# Fitting a minibinder to a helical Cx9C protein

How do you grip a surface where greasy side chains lie among amides and charges? Covering the leucines and isoleucines means coming close to their polar neighbours, which need either water or a hydrogen-bonding partner. That is the problem posed by our target, the IMS import disulfide relay-system CHCH-CHCH-like Cx9C domain-containing protein from Hanseniaspora, or possibly one domain of it.

Every structure and binding effect you will meet is computed, and none is measured.

Here is the target: MSQQYSNDQDNFLNDLISNEILKNCSKENMALQQCVSINQLYKTGNNGKCVDEHIKYNDCVKNIKSIQGIMNNCKNLLQNYQSCIMTKQQEYFNETDEKEKKQKQLDASKVCFKELNELRECSIKQLK

And here is our starting binder, 64 residues with three helices: KLTFEEIFALFSKFMSEYDDDDDSDEERAIALWDFAQELAKEYGIPTSSLQGAVALYLMMEENR

The two are predicted to dock like this:
Amino acid sequence: MSQQYSNDQDNFLNDLISNEILKNCSKENMALQQCVSINQLYKTGNNGKCVDEHIKYNDCVKNIKSIQGIMNNCKNLLQNYQSCIMTKQQEYFNETDEKEKKQKQLDASKVCFKELNELRECSIKQLK
Amino acid sequence: KLTFEEIFALFSKFMSEYDDDDDSDEERAIALWDFAQELAKEYGIPTSSLQGAVALYLMMEENR
């Protein structure tokens, strides 16, 4: 029950932003994915590959009006959430059991639900 | 299933462990995008479902 509730809220923001990107930058997204697929097929690695496609994709995304709205109007909330996540994750930086470290870092970041909710509410306003 | 909190935590962990100070902002963005693609494969979700999280994370890094 609680797991389902959290998933619905978190995935919704991610889905909304992803849909904006696909709606506004579908050509750039398609070109990037095609380039990545070719490079994965030939196992050429990711360094220096598809740089032009990534730049065009990122430039397109940054110019989406709703994305600009988030960056400009929700800036402090973005910083608050990032700071909360990074602070909580650093509490387990020195954990030696990698599976336990990953799980503890994931669990700790869920403490930042207030910061995420504030960011989510602001971001949704910009996306609508 | 991954929540946005879990996705963002994994992105933050990946980028904090990213080891090359010489990389440009573009190279860092490429690395995160590639990590998201591998993460999507690992959890059996479409890469498109992570594009929003990647974009939001990169917005945060630009505003630092």
């Amino acid at each position: 029950m609680s797991q389902q509730y959290s998933n619905d809220q978190d995935n919704f923001l991610n889905d909304l932003i992803s849909n904006e990107i696909l709606k506004n930058c579908s050509k750039e997204n398609m070109a990037l994915q095609q380039c990545v697929s070719i490079n994965q097929l030939y196992k050429t690695g990711n360094n220096g590959k598809c740089v032009d496609e990534h730049i065009k994709y990122n430039d397109c995304v940054k110019n989406i009006k709703s994305i600009q709205g988030i960056m400009n109007n929700c800036k402090n909330l973005l910083q608050n959430y990032q700071s909360c996540i990074m602070t909580k994750q650093q509490e387990y930086f020195n954990e030696t059991d990698e599976k336990e470290k990953k799980q503890k870092q994931l669990d700790a970041s869920k403490v930042c639900f207030k910061e995420l909710n504030e960011l989510r509410e602001c971001s949704i306003k910009q996306l609508k | 299933k991954l929540t946005f909190e879990e996705i963002f935590a994994l992105f933050s962990k990946f980028m904090s462990e990213y080891d090359d100070d010489d990389d440009s902002d573009e190279e860092r963005a490429i690395a995160l995008w590639d990590f998201a693609q591998e993460l999507a494969k690992e959890y059996g979700i479409p890469t498109s479902s992570l594009q929003g999280a990647v974009a939001l994370y990169l917005m945060m890094e630009e505003n630092r």

Mutations are always in the binder. We compare each design with the baseline, the best design so far.

## The first turns of helix 1

If we changed F to R at position 4 and R to T at position 64, binding would probably be severely compromised. F4 lies against target D10, N14 and L116, while R64 only grazes target Q82. Losing that ring is a plausible cause, but the mutant has no reliable pose to examine. We keep the start.

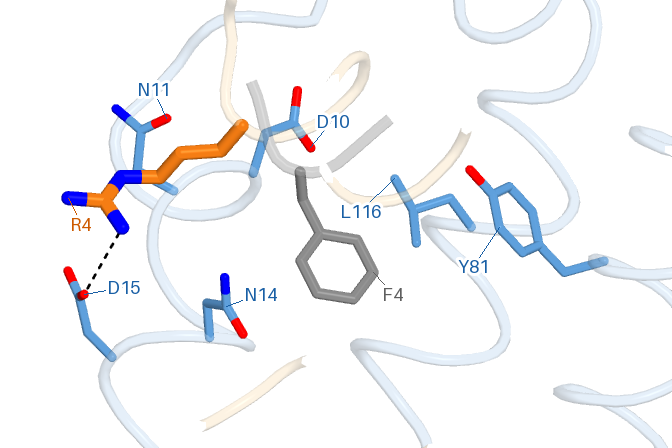
F to R at position 4 near target D10, N14 and L116, with the old side chain gray, the new one orange and target residues blue. Only one of the repeated predictions is pictured each time, with dashes for its possible hydrogen bonds; the text follows the consensus of the predictions, so the two can differ.

Changing E to T at position 5 and A to I at position 9 renders the binder more potent in the prediction. E5 puts a negative charge near target D10, whereas T5 hydrogen-bonds to target Y81. A9 offers a backbone hydrogen bond to target Q89, whereas I9 reaches target I85, Y92 and A108. Less repulsion and more nonpolar contact may both contribute, even though binder E6 loses its salt bridge to target K110. This becomes the baseline.

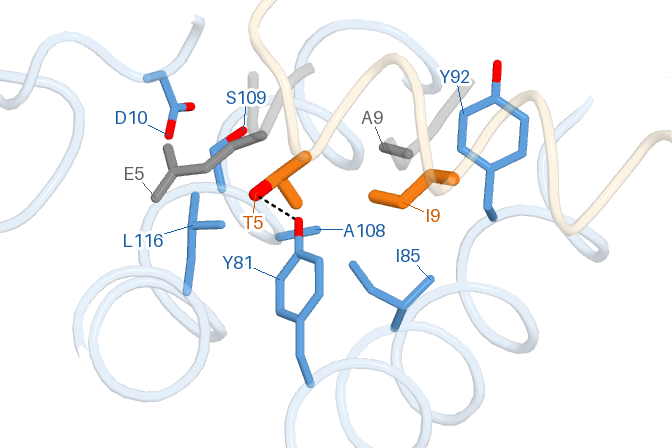
E to T at position 5 and A to I at position 9, with target D10, Y81, I85 and Y92.

## Around target Q82, Q89 and V36

Changing T to S at position 3 and M to W at position 60 is predicted to hurt binding. Position 3 loses its hydrogen bond to target D10. M60 rests on target L78, Y81 and Q82, and the rigid tryptophan trades Y81 for Q79. Either loss could matter, and we drop both mutations.

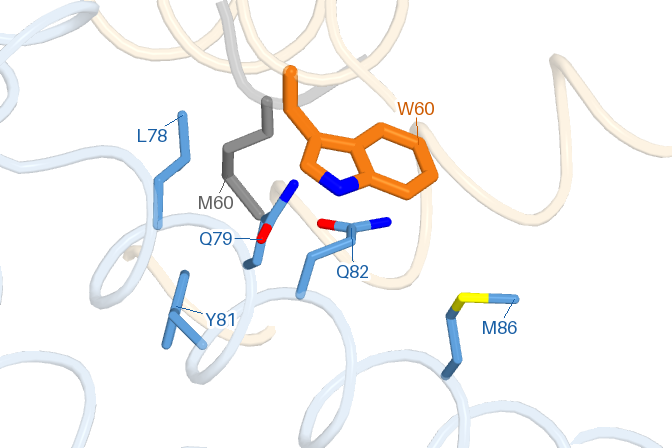
M to W at position 60, with target L78, Q79, Y81 and Q82.

With S to D at position 12 and Q to Y at position 37, binding would probably be weaker. D12 still touches target Q89, but without serine's hydrogen bond. Q37 only brushes target Q33 and V36; Y37 reaches target Y42, while nearby binder W33 loses target L32, Q33 and V36. Perhaps the new ring disturbs its neighbour. The baseline stands.

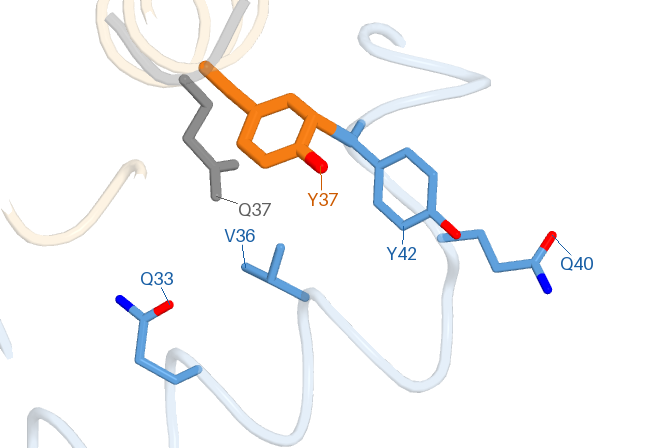
Q to Y at position 37, with target Q33, V36 and Y42.

K to R at position 1, with S to N at position 12, leaves the modelled potency about the same. Position 1 has little hold on the target either way. N12 hydrogen-bonds to both target Q82 and Q89, yet brings no evident gain, perhaps because these amides are equally content in water. We keep neither.

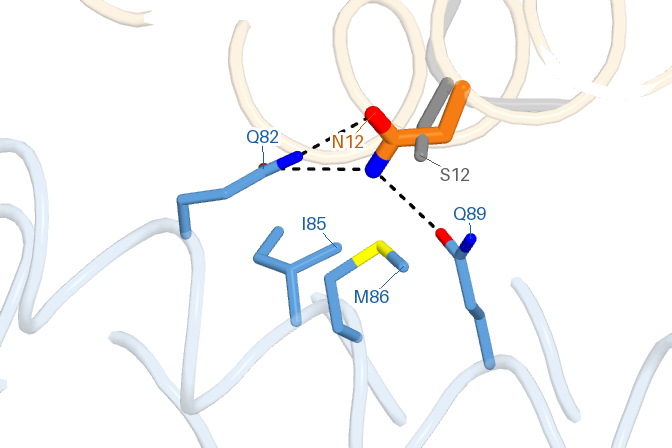
S to N at position 12, with target Q82, M86 and Q89.

The pair L to I at position 10 and E to W at position 17 is neutral for predicted binding. Both versions of position 10 skim target Q105. E17 grazes target F93, and W17 finds no lasting partner, so the baseline is unchanged.

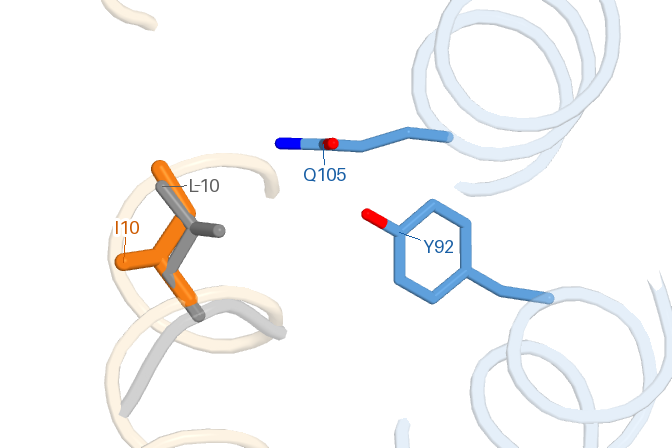
L to I at position 10, with target Y92 and Q105.

## The faces of helices 1 and 2

If we changed F to M at position 8 and E to Q at position 61, binding would probably improve. Like F8, M8 lies on target Y81 and I85; like E61, Q61 hardly reaches target Q82. These contacts don't explain the gain, though a more flexible side chain or one less negative charge might. We carry both forward.

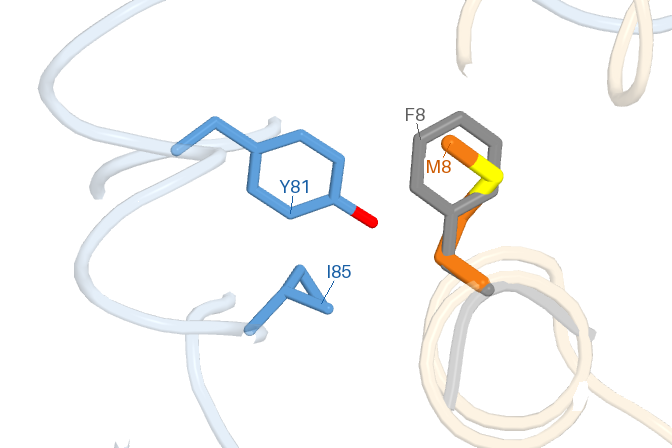
F to M at position 8, with target Y81 and I85.

I to G at position 9, with W to N at position 33, makes for a less potent binder in the model. Glycine makes a backbone hydrogen bond to target Q89 but gives up the contact with target I85, and it generally destabilizes helices. W33 covers target L32, Q33, V36 and H54, while N33 keeps only H54. With two surfaces lost together, we cannot yet divide the blame. We discard the pair.

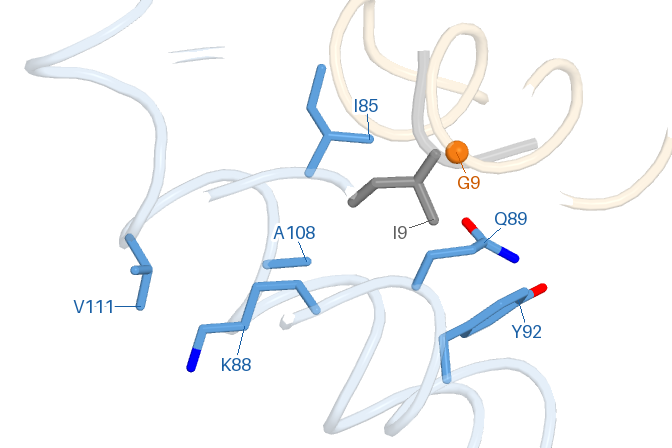
I to G at position 9, with target I85 and Q89.

Changing K to Q at position 1 and Q to L at position 37 is expected to be neutral. Position 1 loses a faint contact with target N7, and leucine, like glutamine, only skims target V36. Neither is kept.

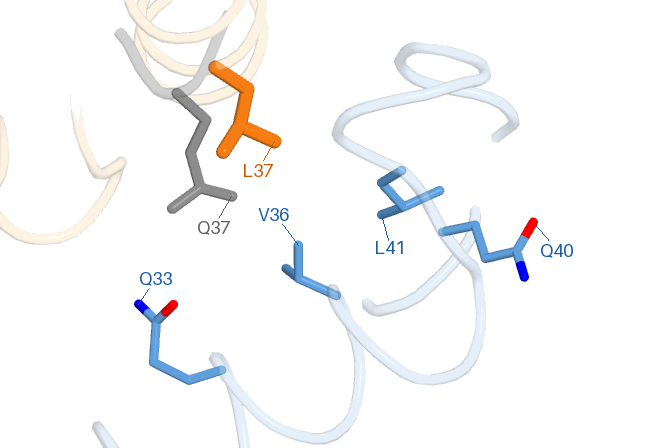
Q to L at position 37, with target Q33, V36 and Q40.

If we combined F to R at position 4 with Q to F at position 37, binding would probably suffer. R4 forms a salt bridge with target D15 but leaves target D10, Y81 and L116, and binder S49 loses its backbone hydrogen bond to target N14. An ion pair seems a poor substitute for that packing. Meanwhile, F37 settles on target V36 and binder W33 loses it, much as with Y37. The baseline holds.

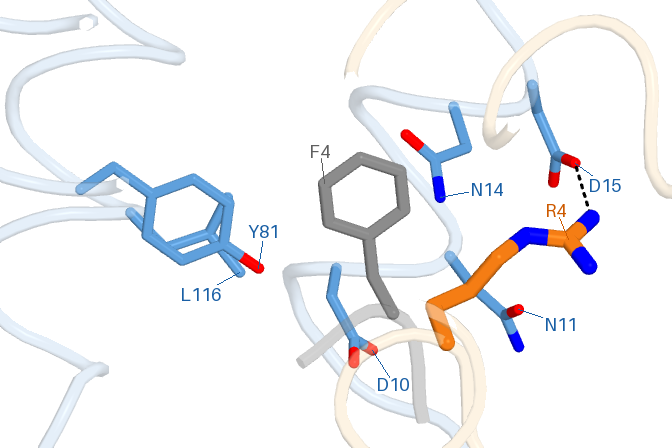
F to R at position 4, with target D10, D15, Y81 and L116.

## Near target L13 and Y81

L to Q at position 56, with Q to H at position 61, lowers the predicted potency. L56 sits among target L13, I17 and L119, an oily setting that probably suits an amide badly, and Q56 retains only I17. H61 gains a hydrogen bond to target Q82, while binder N63 loses its backbone bond to target Q79. We set this design aside.

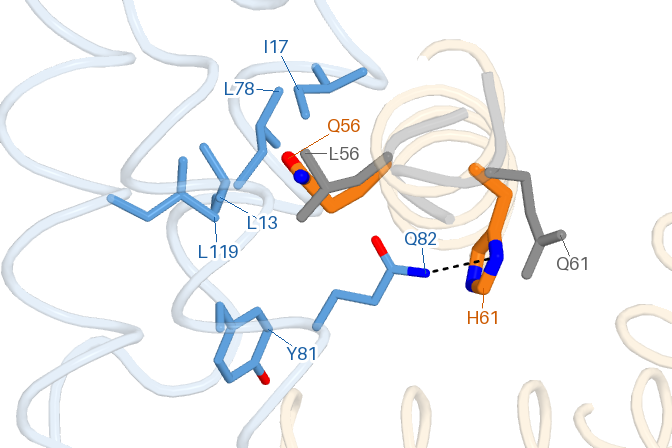
L to Q at position 56 and Q to H at position 61, with target L13, I17, Q82 and L119.

Changing L to Q at position 2 and F to L at position 4 helps predicted binding. Where L2 only brushes target N11, Q2 makes a backbone hydrogen bond to it. L4 stays nonpolar but touches phenylalanine's partners more lightly. Perhaps the smaller residue lets this end of the chain settle, though we cannot separate the two mutations. This is our new baseline.

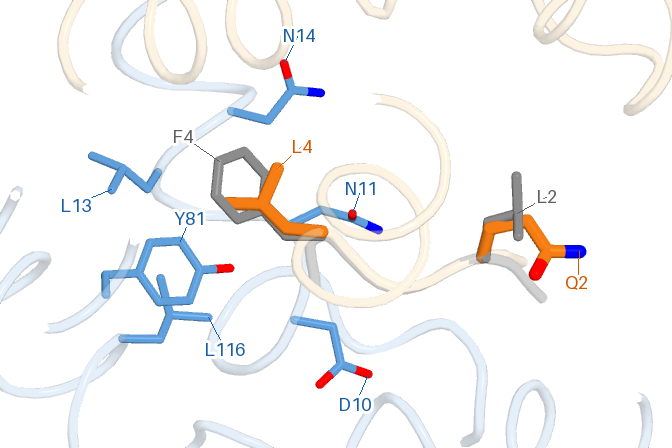
L to Q at position 2 and F to L at position 4, with target N11, N14, Y81 and L116.

With S to N at position 12 and M to W at position 60, binding would probably be compromised. N12 adds a hydrogen bond to target Q89. W60 keeps methionine's partners and adds target I85, but binder M8 loses target Y81, which hints at crowding. Since N12 was tolerated earlier and both W60 designs fall behind, tryptophan is the likelier cause. We keep neither.

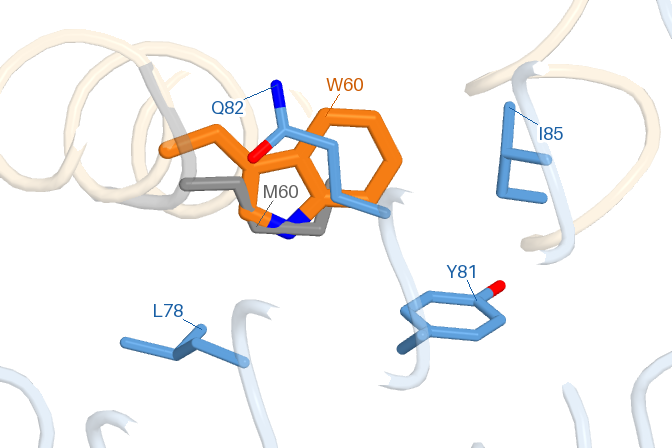
M to W at position 60, with target L78, Y81, Q82 and I85.

## Along helices 2 and 3

W to N at position 33, with E to Q at position 38, leaves the binder about as potent in the prediction. N33 again keeps only target H54. Q38 comes within light reach of target L41, Y42 and G45, and binder I30 and D34 pick up target N46, which may compensate. So W33 looks replaceable, and our earlier loss points more toward G9. The baseline stays.

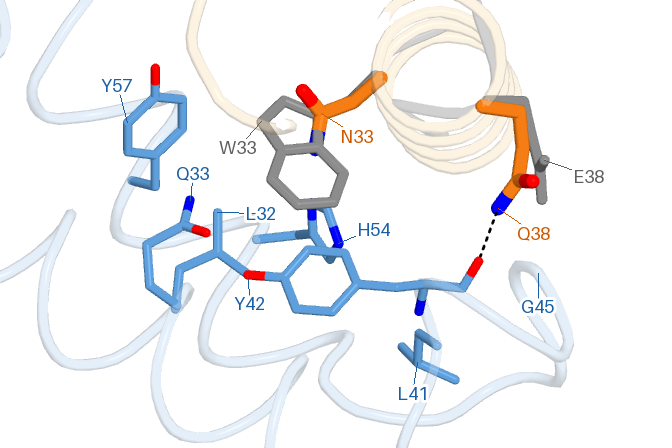
W to N at position 33 and E to Q at position 38, with target L32, Y42 and H54.

Changing A to Y at position 31 and T to I at position 47 is computed to be neutral. Neither original residue has a steady target partner. Y31 finds none either, and I47 merely grazes target Q33, so we move on without them.

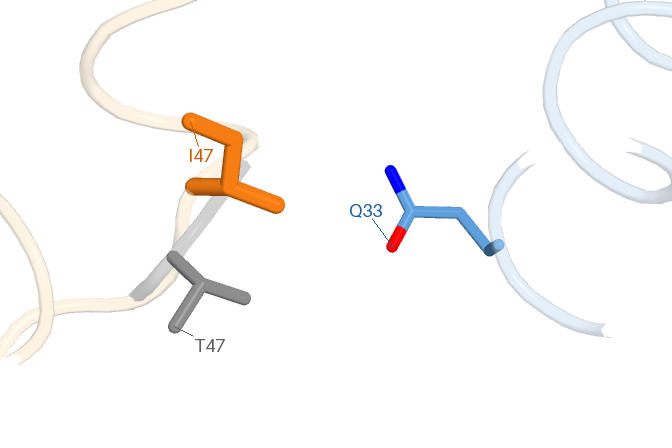
T to I at position 47, with target Q33.

If we changed K to H at position 41 and M to D at position 59, binding would probably weaken. Position 41 stays clear of the target. M59, however, nestles against target I67, I70 and M71, and D59 keeps only M71. Putting a short, charged side chain on that hydrophobic patch is the likely cost. We retain the baseline.

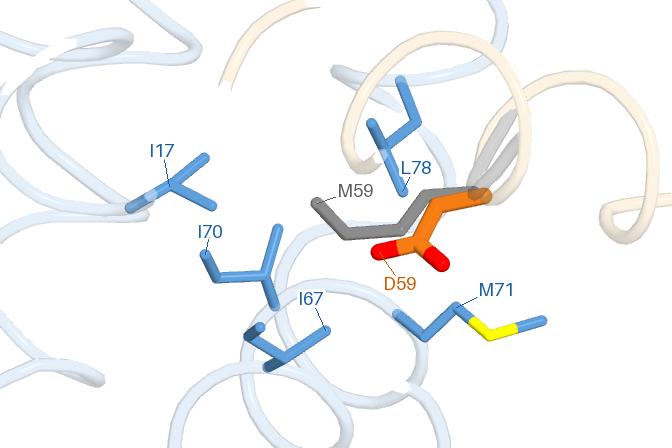
M to D at position 59, with target I67, I70 and M71.

D to E at position 34, with E to I at position 38, makes the binder neither more nor less potent in the model. Both acids only brush target H54, and position 38 has no steady contact before or after. Neither goes forward.

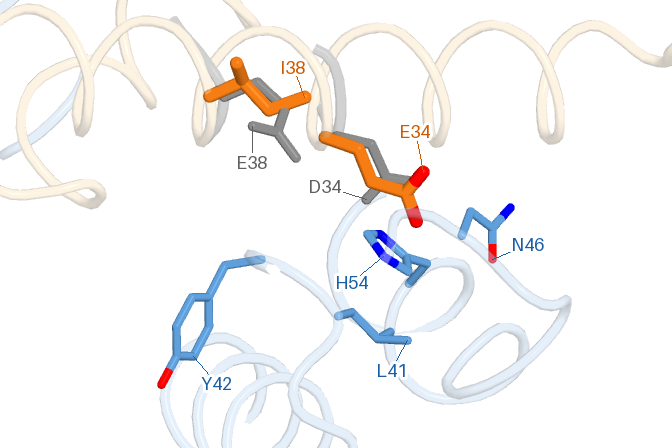
D to E at position 34 and E to I at position 38, with target N46 and H54.

Changing M to E at position 59 and M to Y at position 60 is predicted to hurt binding badly. E59 loses target I67 and I70, just as aspartate did, so extra length does not seem to rescue an acid here. Y60 trades target Y81 for Q79, and binder E62 and N63 lose their packing against target M71 and K75. The end of helix 3 appears to loosen, and we drop both mutations.

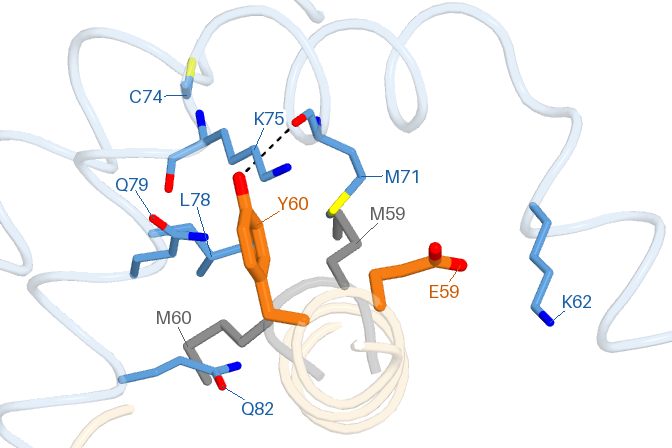
M to E at position 59 and M to Y at position 60, with target M71, K75, L78 and Q79.

## The interface as a whole

Our best design carries Q2, L4, T5, M8, I9 and Q61. It has a confidently modelled interface and is predicted to bind far better than the start.

Its sequence is: KQTLTEIMILFSKFMSEYDDDDDSDEERAIALWDFAQELAKEYGIPTSSLQGAVALYLMMQENR

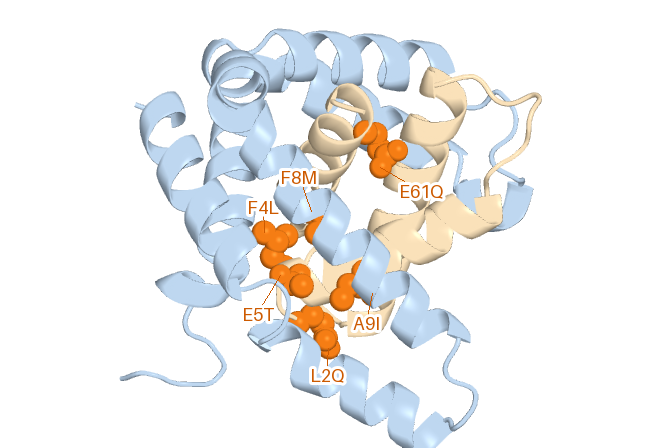
The final complex, with the target pale blue, the binder pale orange and side chains that differ from the start as orange spheres.

So what does this target want? Our mutations come in pairs, so each preference is an inference. On helix 1, the predictions favor a moderate hydrophobe at position 4, a small neutral hydroxyl at 5 for target Y81, and nonpolar M8 and I9 over target I85. Q2 adds a backbone bond to target N11.

On helix 3, they favor leucine at 56 against target L13 and I17, and flexible methionines at 59 and 60 against the target's I67, I70, M71 and L78, Y81 patches. Binder S49, G52 and A53 supply backbone hydrogen bonds to target N14, though we never vary them. Helix 2 looks more forgiving.

The predictions argue against arginine at 4, glycine at 9, a polar residue at 56, acids at 59, and aromatic rings at 37 or 60. Above all, they favor nonpolar side chains that fit the target's hydrophobic patches without crowding their neighbours.